# Side-chain changes in a minibinder against a bacterial membrane fusogenic protein

The target is a bacterial protein annotated with membrane fusogenic activity, or possibly one domain of it: MASVAEFIELRESIEALAGQITLSVKNKAVQDSKDRLEEANRKLETLKSMVASDVQVIVADRLSRQLTGLSAKVETMAAKKPARKTAAKKKEPGATG

The starting design is a 63-residue minibinder: MESEEEIRKKIYRKLFKIAKILEKLYDYYEIKAEISDDEETKKILKMLDKMMDRIQIILEKLS

The two are predicted to dock like this:
Amino acid sequence: MASVAEFIELRESIEALAGQITLSVKNKAVQDSKDRLEEANRKLETLKSMVASDVQVIVADRLSRQLTGLSAKVETMAAKKPARKTAAKKKEPGATG
Amino acid sequence: MESEEEIRKKIYRKLFKIAKILEKLYDYYEIKAEISDDEETKKILKMLDKMMDRIQIILEKLS
Repeated sequence: MASVAEFIELRESIEALAGQITLSVKNKAVQDSKDRLEEANRKLETLKSMVASDVQVIVADRLSRQLTGLSAKVETMAAKKPARKTAAKKKEPGATG
Repeated sequence: MESEEEIRKKIYRKLFKIAKILEKLYDYYEIKAEISDDEETKKILKMLDKMMDRIQIILEKLS
């Protein structure tokens, strides 16, 4: 079982990546944003495997929502770079692929 | 007469309720930080993270 200290350290790492992705999106650095998002998602997968309490479920779920939101921002930013494009952001809430 | 186990369960429930409140506050201030880019809001987010960390540590010690 992973300790709470290990869980907290990984949560901090994911939060740092989330901040870096936010900045990278503002700077229109598409590849850097994608690379950091992929790393953050791998760390989130590890964090979810470490969950041992209901409080940790709350934290993991929050991080998951944050990264999903960042993924949407990265997709939108990548679509705008070569030409203006309007993404359908309310078309399919909750649809699964 | 309450046993140590019954007292521990009550503490767990109270800390879990606090954790849910902290999560809602985090959601509120996270949106506010995106809009305002305010330094005080960012400090509040870090404080909420630290409070959540402390709850986890306490729960670990109680288990």

The site is largely helical. On the target, Val4, Phe7, Ile8, Val55, Ile58 and Val59 offer a nonpolar surface, bordered by the basic Arg11, Arg62, Arg65 and Lys73 and the acidic Glu12, Glu15 and Asp54. The binder meets it with two helices, the first contributing residues from Tyr12 to Glu34 and the second from Asp49 to Glu60.

All structures and effects described here come from computer prediction, and none has been measured. Each round makes a change to the reference, meaning the best design so far.

## Round 1: D53Y

With D53Y, the design is a far poorer predicted binder. The binder's Asp53, on helix 2, lies against target Ile8 and forms a salt bridge with Arg11, despite the nearby negative charge of Glu12. With tyrosine, the model cannot place the binder reliably. Lost charge pairing and added bulk are both plausible causes.

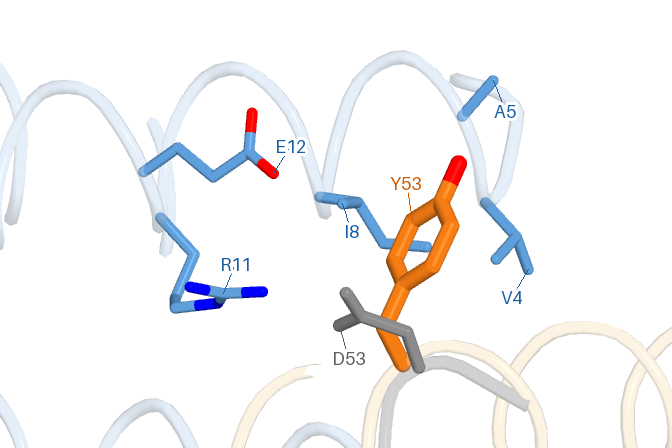
D53Y laid onto the earlier design's pose, with the old side chain gray, the new one orange, and target residues including Ile8, Arg11 and Glu12 blue. Throughout, dashed lines are the polar contacts of just the one model drawn; some don't hold up in repeat predictions, and the text doesn't count them.

## Round 2: E34M

E34M leaves predicted binding about the same. Binder Glu34, on helix 1, pairs with target Lys73, while methionine makes no consistent contact. This peripheral salt bridge appears to contribute little, and the starting design remains the reference.

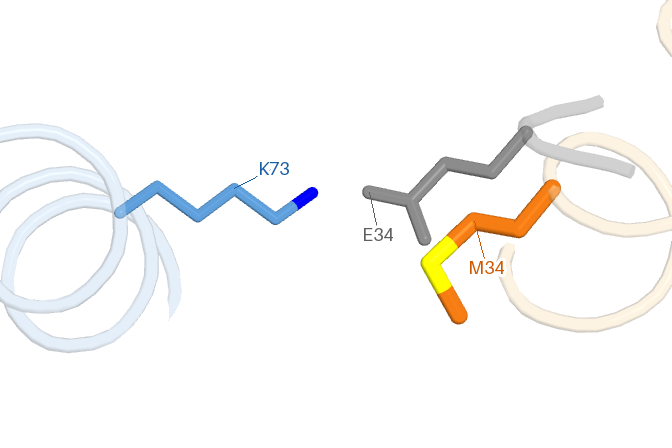
E34M shown with target Lys73.

## Round 3: D49Q

D49Q makes the design about as likely to bind as before, by the model. The binder's Asp49, on helix 2, forms salt bridges with target Arg11 and Arg62 but sits close to the like-charged Glu15. Glutamine hydrogen-bonds to Glu15 instead. Elsewhere, binder Lys50 gains a salt bridge with target Glu12, and binder Glu30 loses its hydrogen bond to target Gln66. The gains and losses may cancel, and the change is not kept.

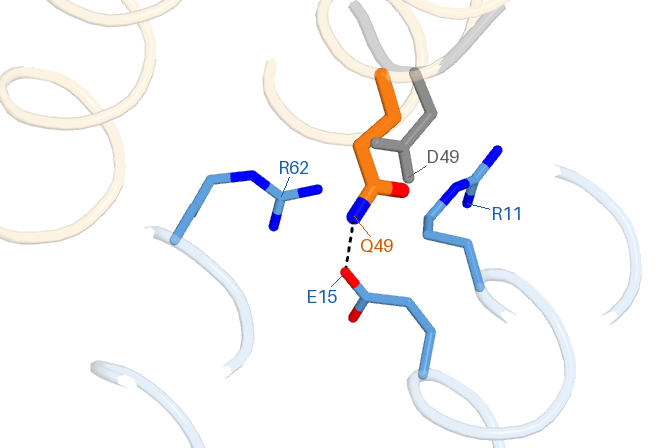
D49Q shown with target Arg11, Glu15 and Arg62.

## Round 4: A19R

A19R is predicted to impair binding severely. The binder's Ala19, on helix 1, rests against target Val55, and the arginine variant has no dependable placement on the target. A long, charged side chain probably cannot fit where a methyl group meets a nonpolar surface.

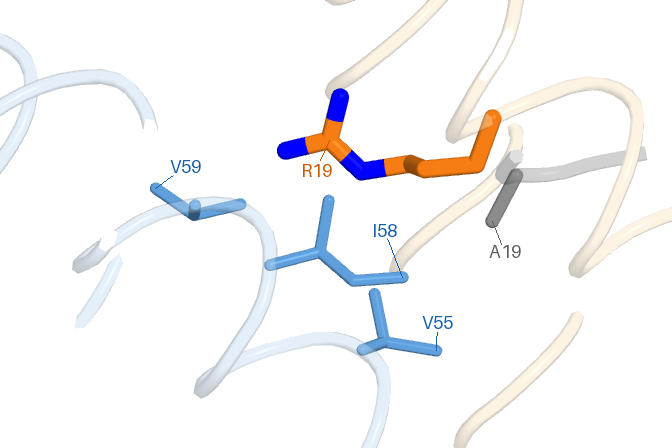
A19R shown with target Val55, Ile58 and Val59.

## Round 5: D49I

D49I is predicted to improve binding. Isoleucine gives up the aspartate's salt bridges and only grazes target Arg11, Glu15 and Arg62. Relief of the repulsion from Glu15 may help, but glutamine also removes the charge and brings no gain. Isoleucine's nonpolar character may therefore matter, although such light contacts do not settle the question. This design becomes the reference.

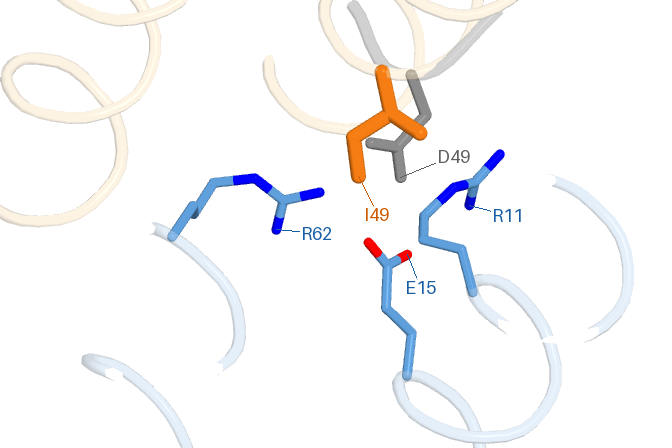
D49I shown with target Arg11, Glu15 and Arg62.

## Round 6: E23D

Adding E23D gives a better predicted binder. In the reference, binder Glu23 on helix 1 lies against target Ile58 and Arg62 and forms salt bridges with Arg62 and Arg65. The shorter aspartate keeps only the Ile58 contact and the Arg65 bridge, and binder Tyr26 and Glu30 lose their hydrogen bonds to target Gln66. These losses do not explain the gain, though a shorter, less flexible acid may pair with Arg65 at lower cost. The reference now carries D49I/E23D.

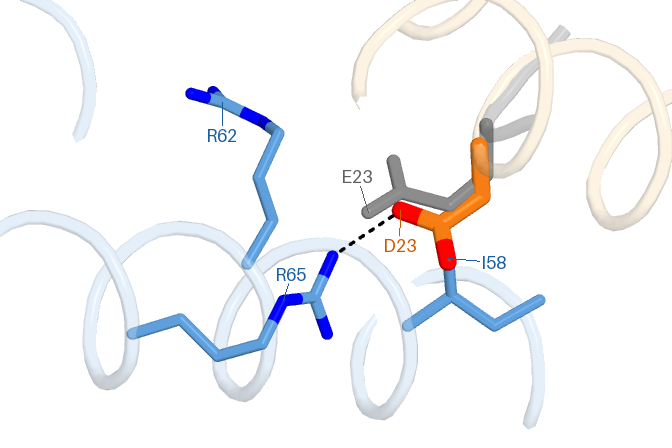
E23D shown with target Ile58, Arg62 and Arg65.

## Round 7: I57K

I57K has no clear effect on predicted binding. Binder Ile57, on helix 2, touches target Ile8, and lysine does too. Its hydrocarbon stem can probably supply that contact while its charge stays in solvent. The reference keeps isoleucine.

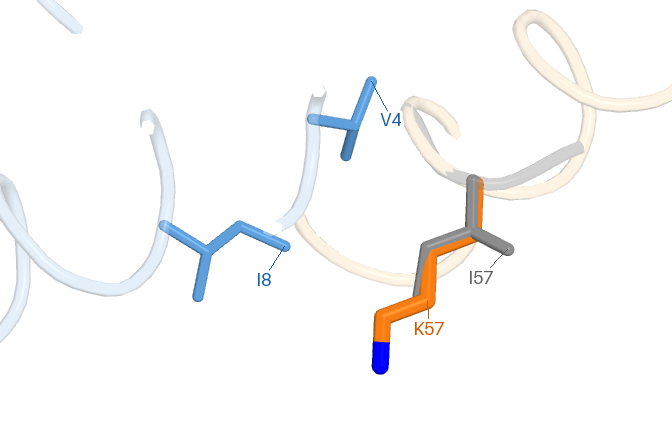
I57K shown with target Val4 and Ile8.

## Round 8: Y26H

With Y26H, the design is neither a better nor a poorer predicted binder. The binder's Tyr26, on helix 1, lies along target Arg62 and hydrogen-bonds to it. Histidine does both, suggesting that either polar ring can serve. Tyrosine stays.

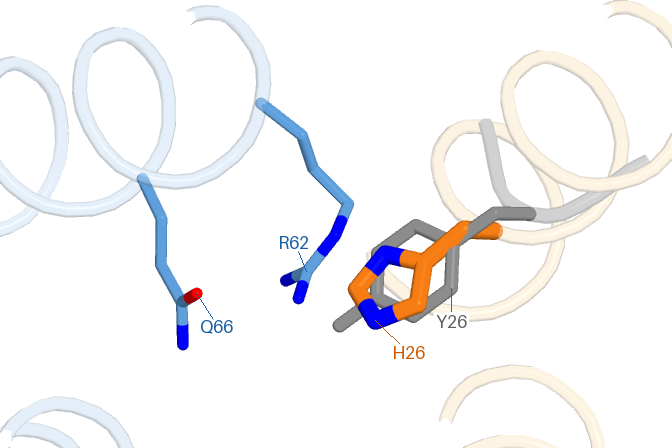
Y26H shown with target Arg62 and Gln66.

## Round 9: I55R

I55R makes the design far less likely to bind, by the model. Binder Ile55, on helix 2, sits against target Val55, and with arginine no reliable arrangement of the complex emerges. As at binder position 19, the likely problem is a large charged group forced against this valine.

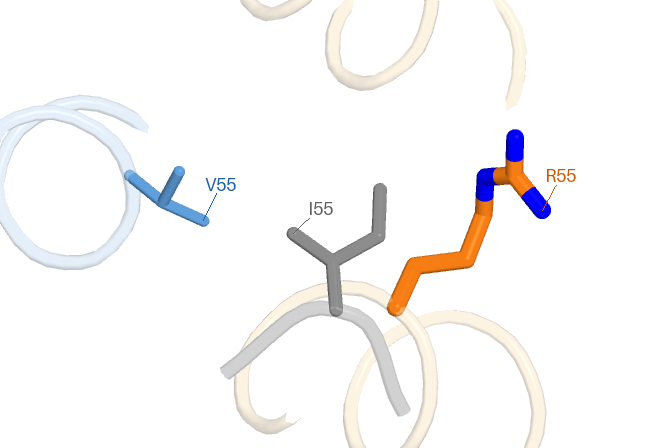
I55R shown with target Val55.

## Round 10: R13K

Predicted binding holds steady with R13K. Neither arginine nor lysine at this position on the binder's helix 1 makes lasting contact with the target, and the charge is preserved. The reference is unchanged.

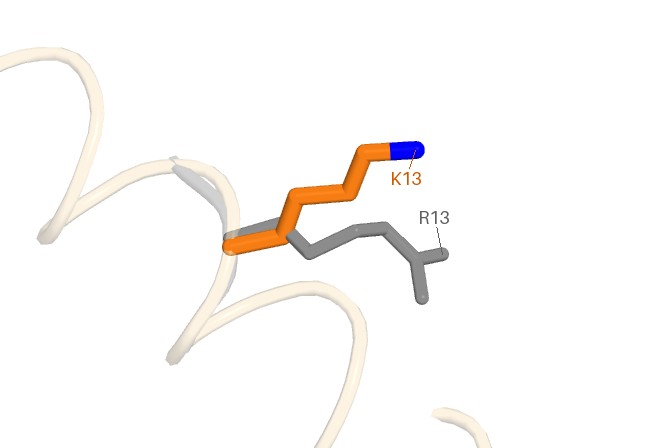
R13K, with no target residue close enough to be drawn.

## Round 11: Q56D

Q56D is predicted to diminish binding sharply. The binder's Gln56, on helix 2, nestles against target Val4, Phe7 and Gln56, hydrogen-bonding to the last. Aspartate keeps that bond and the Val4 contact, adds a bond to target Ser53 and touches Val55, but no longer reaches Phe7.

The disturbance spreads: binder Ala19 and Ile55 both lose contact with target Val55, and binder Tyr26 switches its hydrogen bond from target Arg62 to Gln66. A short, charged side chain seems to suit this mostly nonpolar spot poorly, and the new hydrogen bonds do not make up for the lost packing.

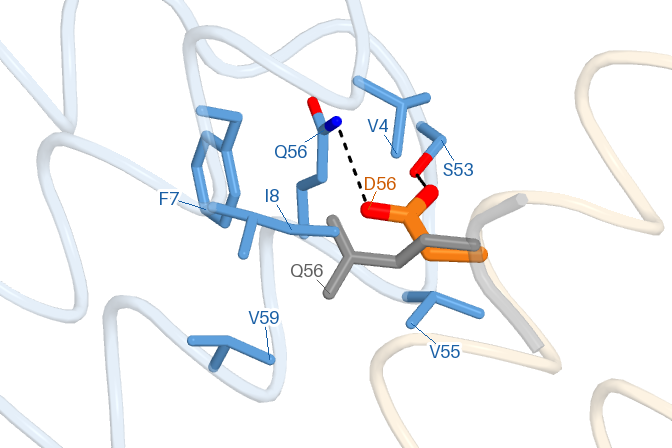
Q56D shown with target residues including Val4, Phe7, Ser53, Val55 and Gln56.

## Round 12: E60D

E60D yields a comparable predicted binder. Binder Glu60, near the end of helix 2, touches target Val4 and hydrogen-bonds to its backbone. Aspartate keeps the contact without the bond, and binder Gln56 also loses touch with Val4. Neither lost interaction appears essential, and the reference keeps glutamate.

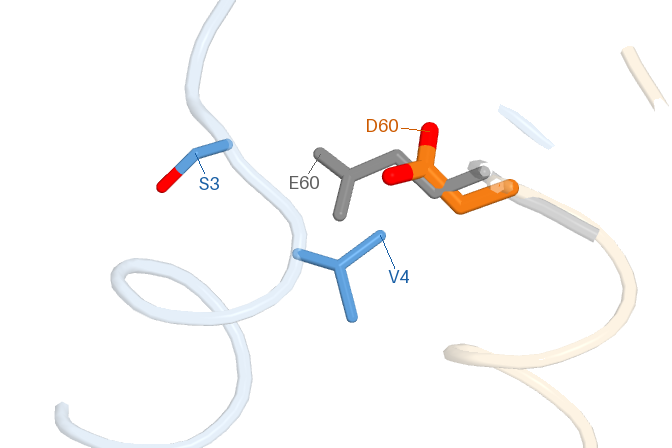
E60D shown with target Ser3 and Val4.

## Round 13: E34D

E34D neither boosts nor diminishes predicted binding. In the current reference, binder Glu34 only brushes target Lys73, whereas aspartate forms a salt bridge with it. Gaining this bridge seems to matter as little as losing it in round 2, so the change is set aside.

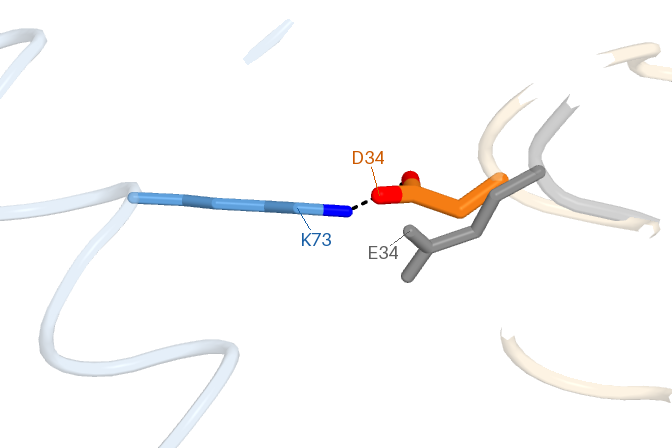
E34D shown with target Lys73.

## Round 14: E34W

E34W is predicted to impair binding. Where the binder's glutamate hardly meets the target, tryptophan lies against target Thr22 and Lys73, and a backbone hydrogen bond forms with target Lys26. The added contacts do not account for the decline. Since methionine is tolerated here in round 2, the bulky ring is a likelier cause than the missing charge.

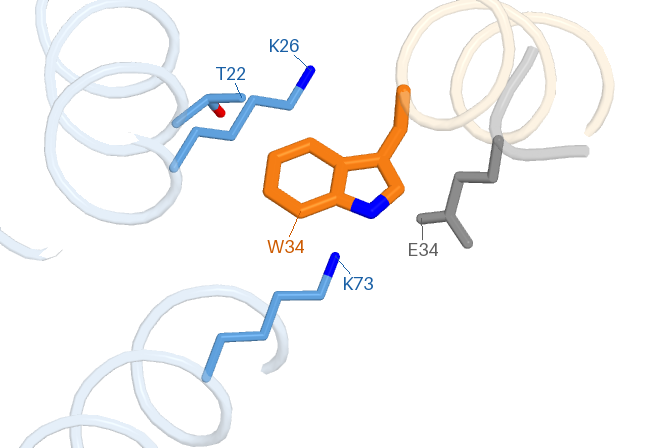
E34W shown with target Thr22, Lys26 and Lys73.

## Round 15: M52H

M52H produces a much poorer predicted binder. The binder's Met52, on helix 2, spans target Val55 and Val59. Histidine reaches only Val59, and binder Tyr26 loses its hydrogen bond to target Arg62. A rigid, polar ring probably cannot cover the valines as flexible, nonpolar methionine does.

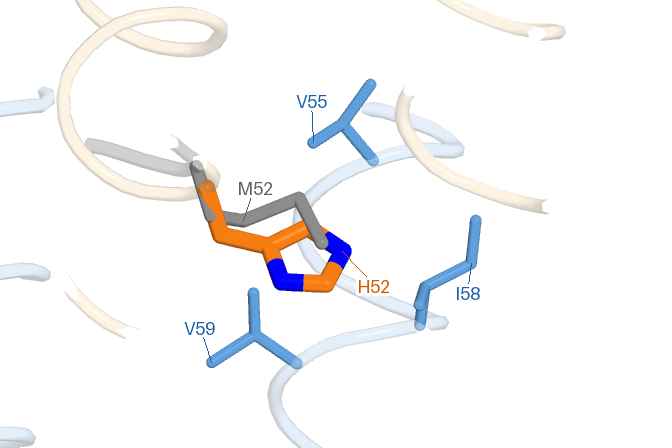
M52H shown with target Val55, Ile58 and Val59.

## Round 16: E60I

With E60I, the design is less likely to bind, by the model. Isoleucine still touches target Val4 but cannot make the glutamate's hydrogen bond to its backbone. Aspartate loses that bond without penalty, so the inference is that this binder position prefers an acidic, or at least polar, side chain beside the start of the target's helix.

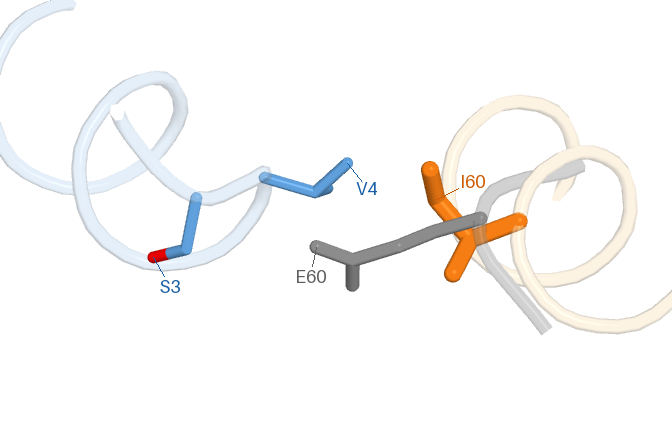
E60I shown with target Ser3 and Val4.

## Round 17: D27Y

D27Y leaves the design roughly as likely to bind, by the model. Binder Asp27, on helix 1, forms a salt bridge with target Arg65. Tyrosine finds no regular partner, and binder Tyr26 loses its hydrogen bond to target Arg62. The binder's Asp23 also pairs with Arg65, which may make Asp27 dispensable. The change is not adopted.

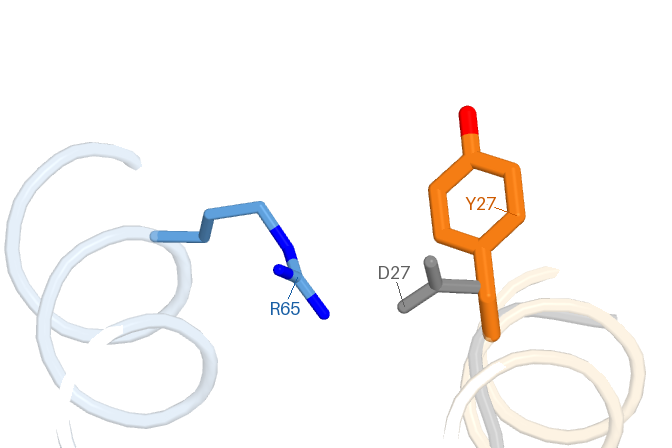
D27Y shown with target Arg65.

## Round 18: Q56A

Q56A is predicted to diminish binding. Alanine only skims target Val4 and Val55, giving up the glutamine's contact with Phe7 and its hydrogen bond to target Gln56. Both shorter replacements at binder position 56 lose Phe7, suggesting that reach matters. The larger penalty for aspartate may reflect its charge.

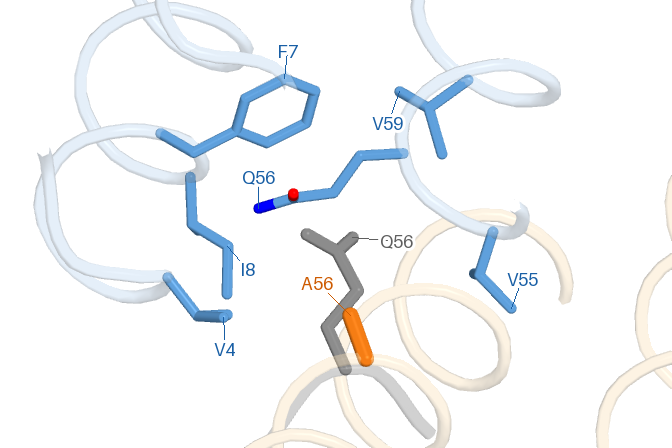
Q56A shown with target residues including Val4, Phe7, Val55 and Gln56.

## The resulting design

The best design overall carries E23D/D49I: MESEEEIRKKIYRKLFKIAKILDKLYDYYEIKAEISDDEETKKILKMLIKMMDRIQIILEKLS

It is a far better predicted binder than the starting design, and the model is confident of its interface, in which binder Ile49 rests against target Arg11.

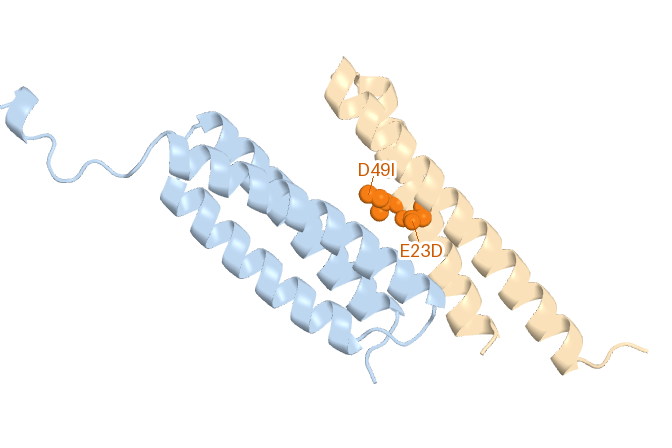
The whole final complex, with the target pale blue, the binder pale orange and the side chains changed by E23D/D49I as orange spheres.

## What this target wants from a binder

The predictions favor close nonpolar cover of target Val55, supplied by binder Ala19, Met52, Ile55 and Leu59. Arginine at 19 or 55 and histidine at 52 carry heavy predicted penalties. Leu59 is untested, as is binder Phe16, which lies against target Asp54 and Ile58.

Beside this core, the model favors glutamine at binder position 56, long enough to reach target Phe7 while hydrogen-bonding to target Gln56. It prefers aspartate to tyrosine at 53, facing target Arg11, and either acid to isoleucine at 60. Isoleucine does best among the residues tried at 49, where the target's charges are mixed, and aspartate does better than glutamate at 23, facing target Arg65.

Binder positions 13, 26, 27 and 57 accept the substitutions tried, as does 34 apart from tryptophan. The predictions argue against putting charged or polar groups onto target Val55, shortening binder Gln56, or making changes merely to add contacts at the rim.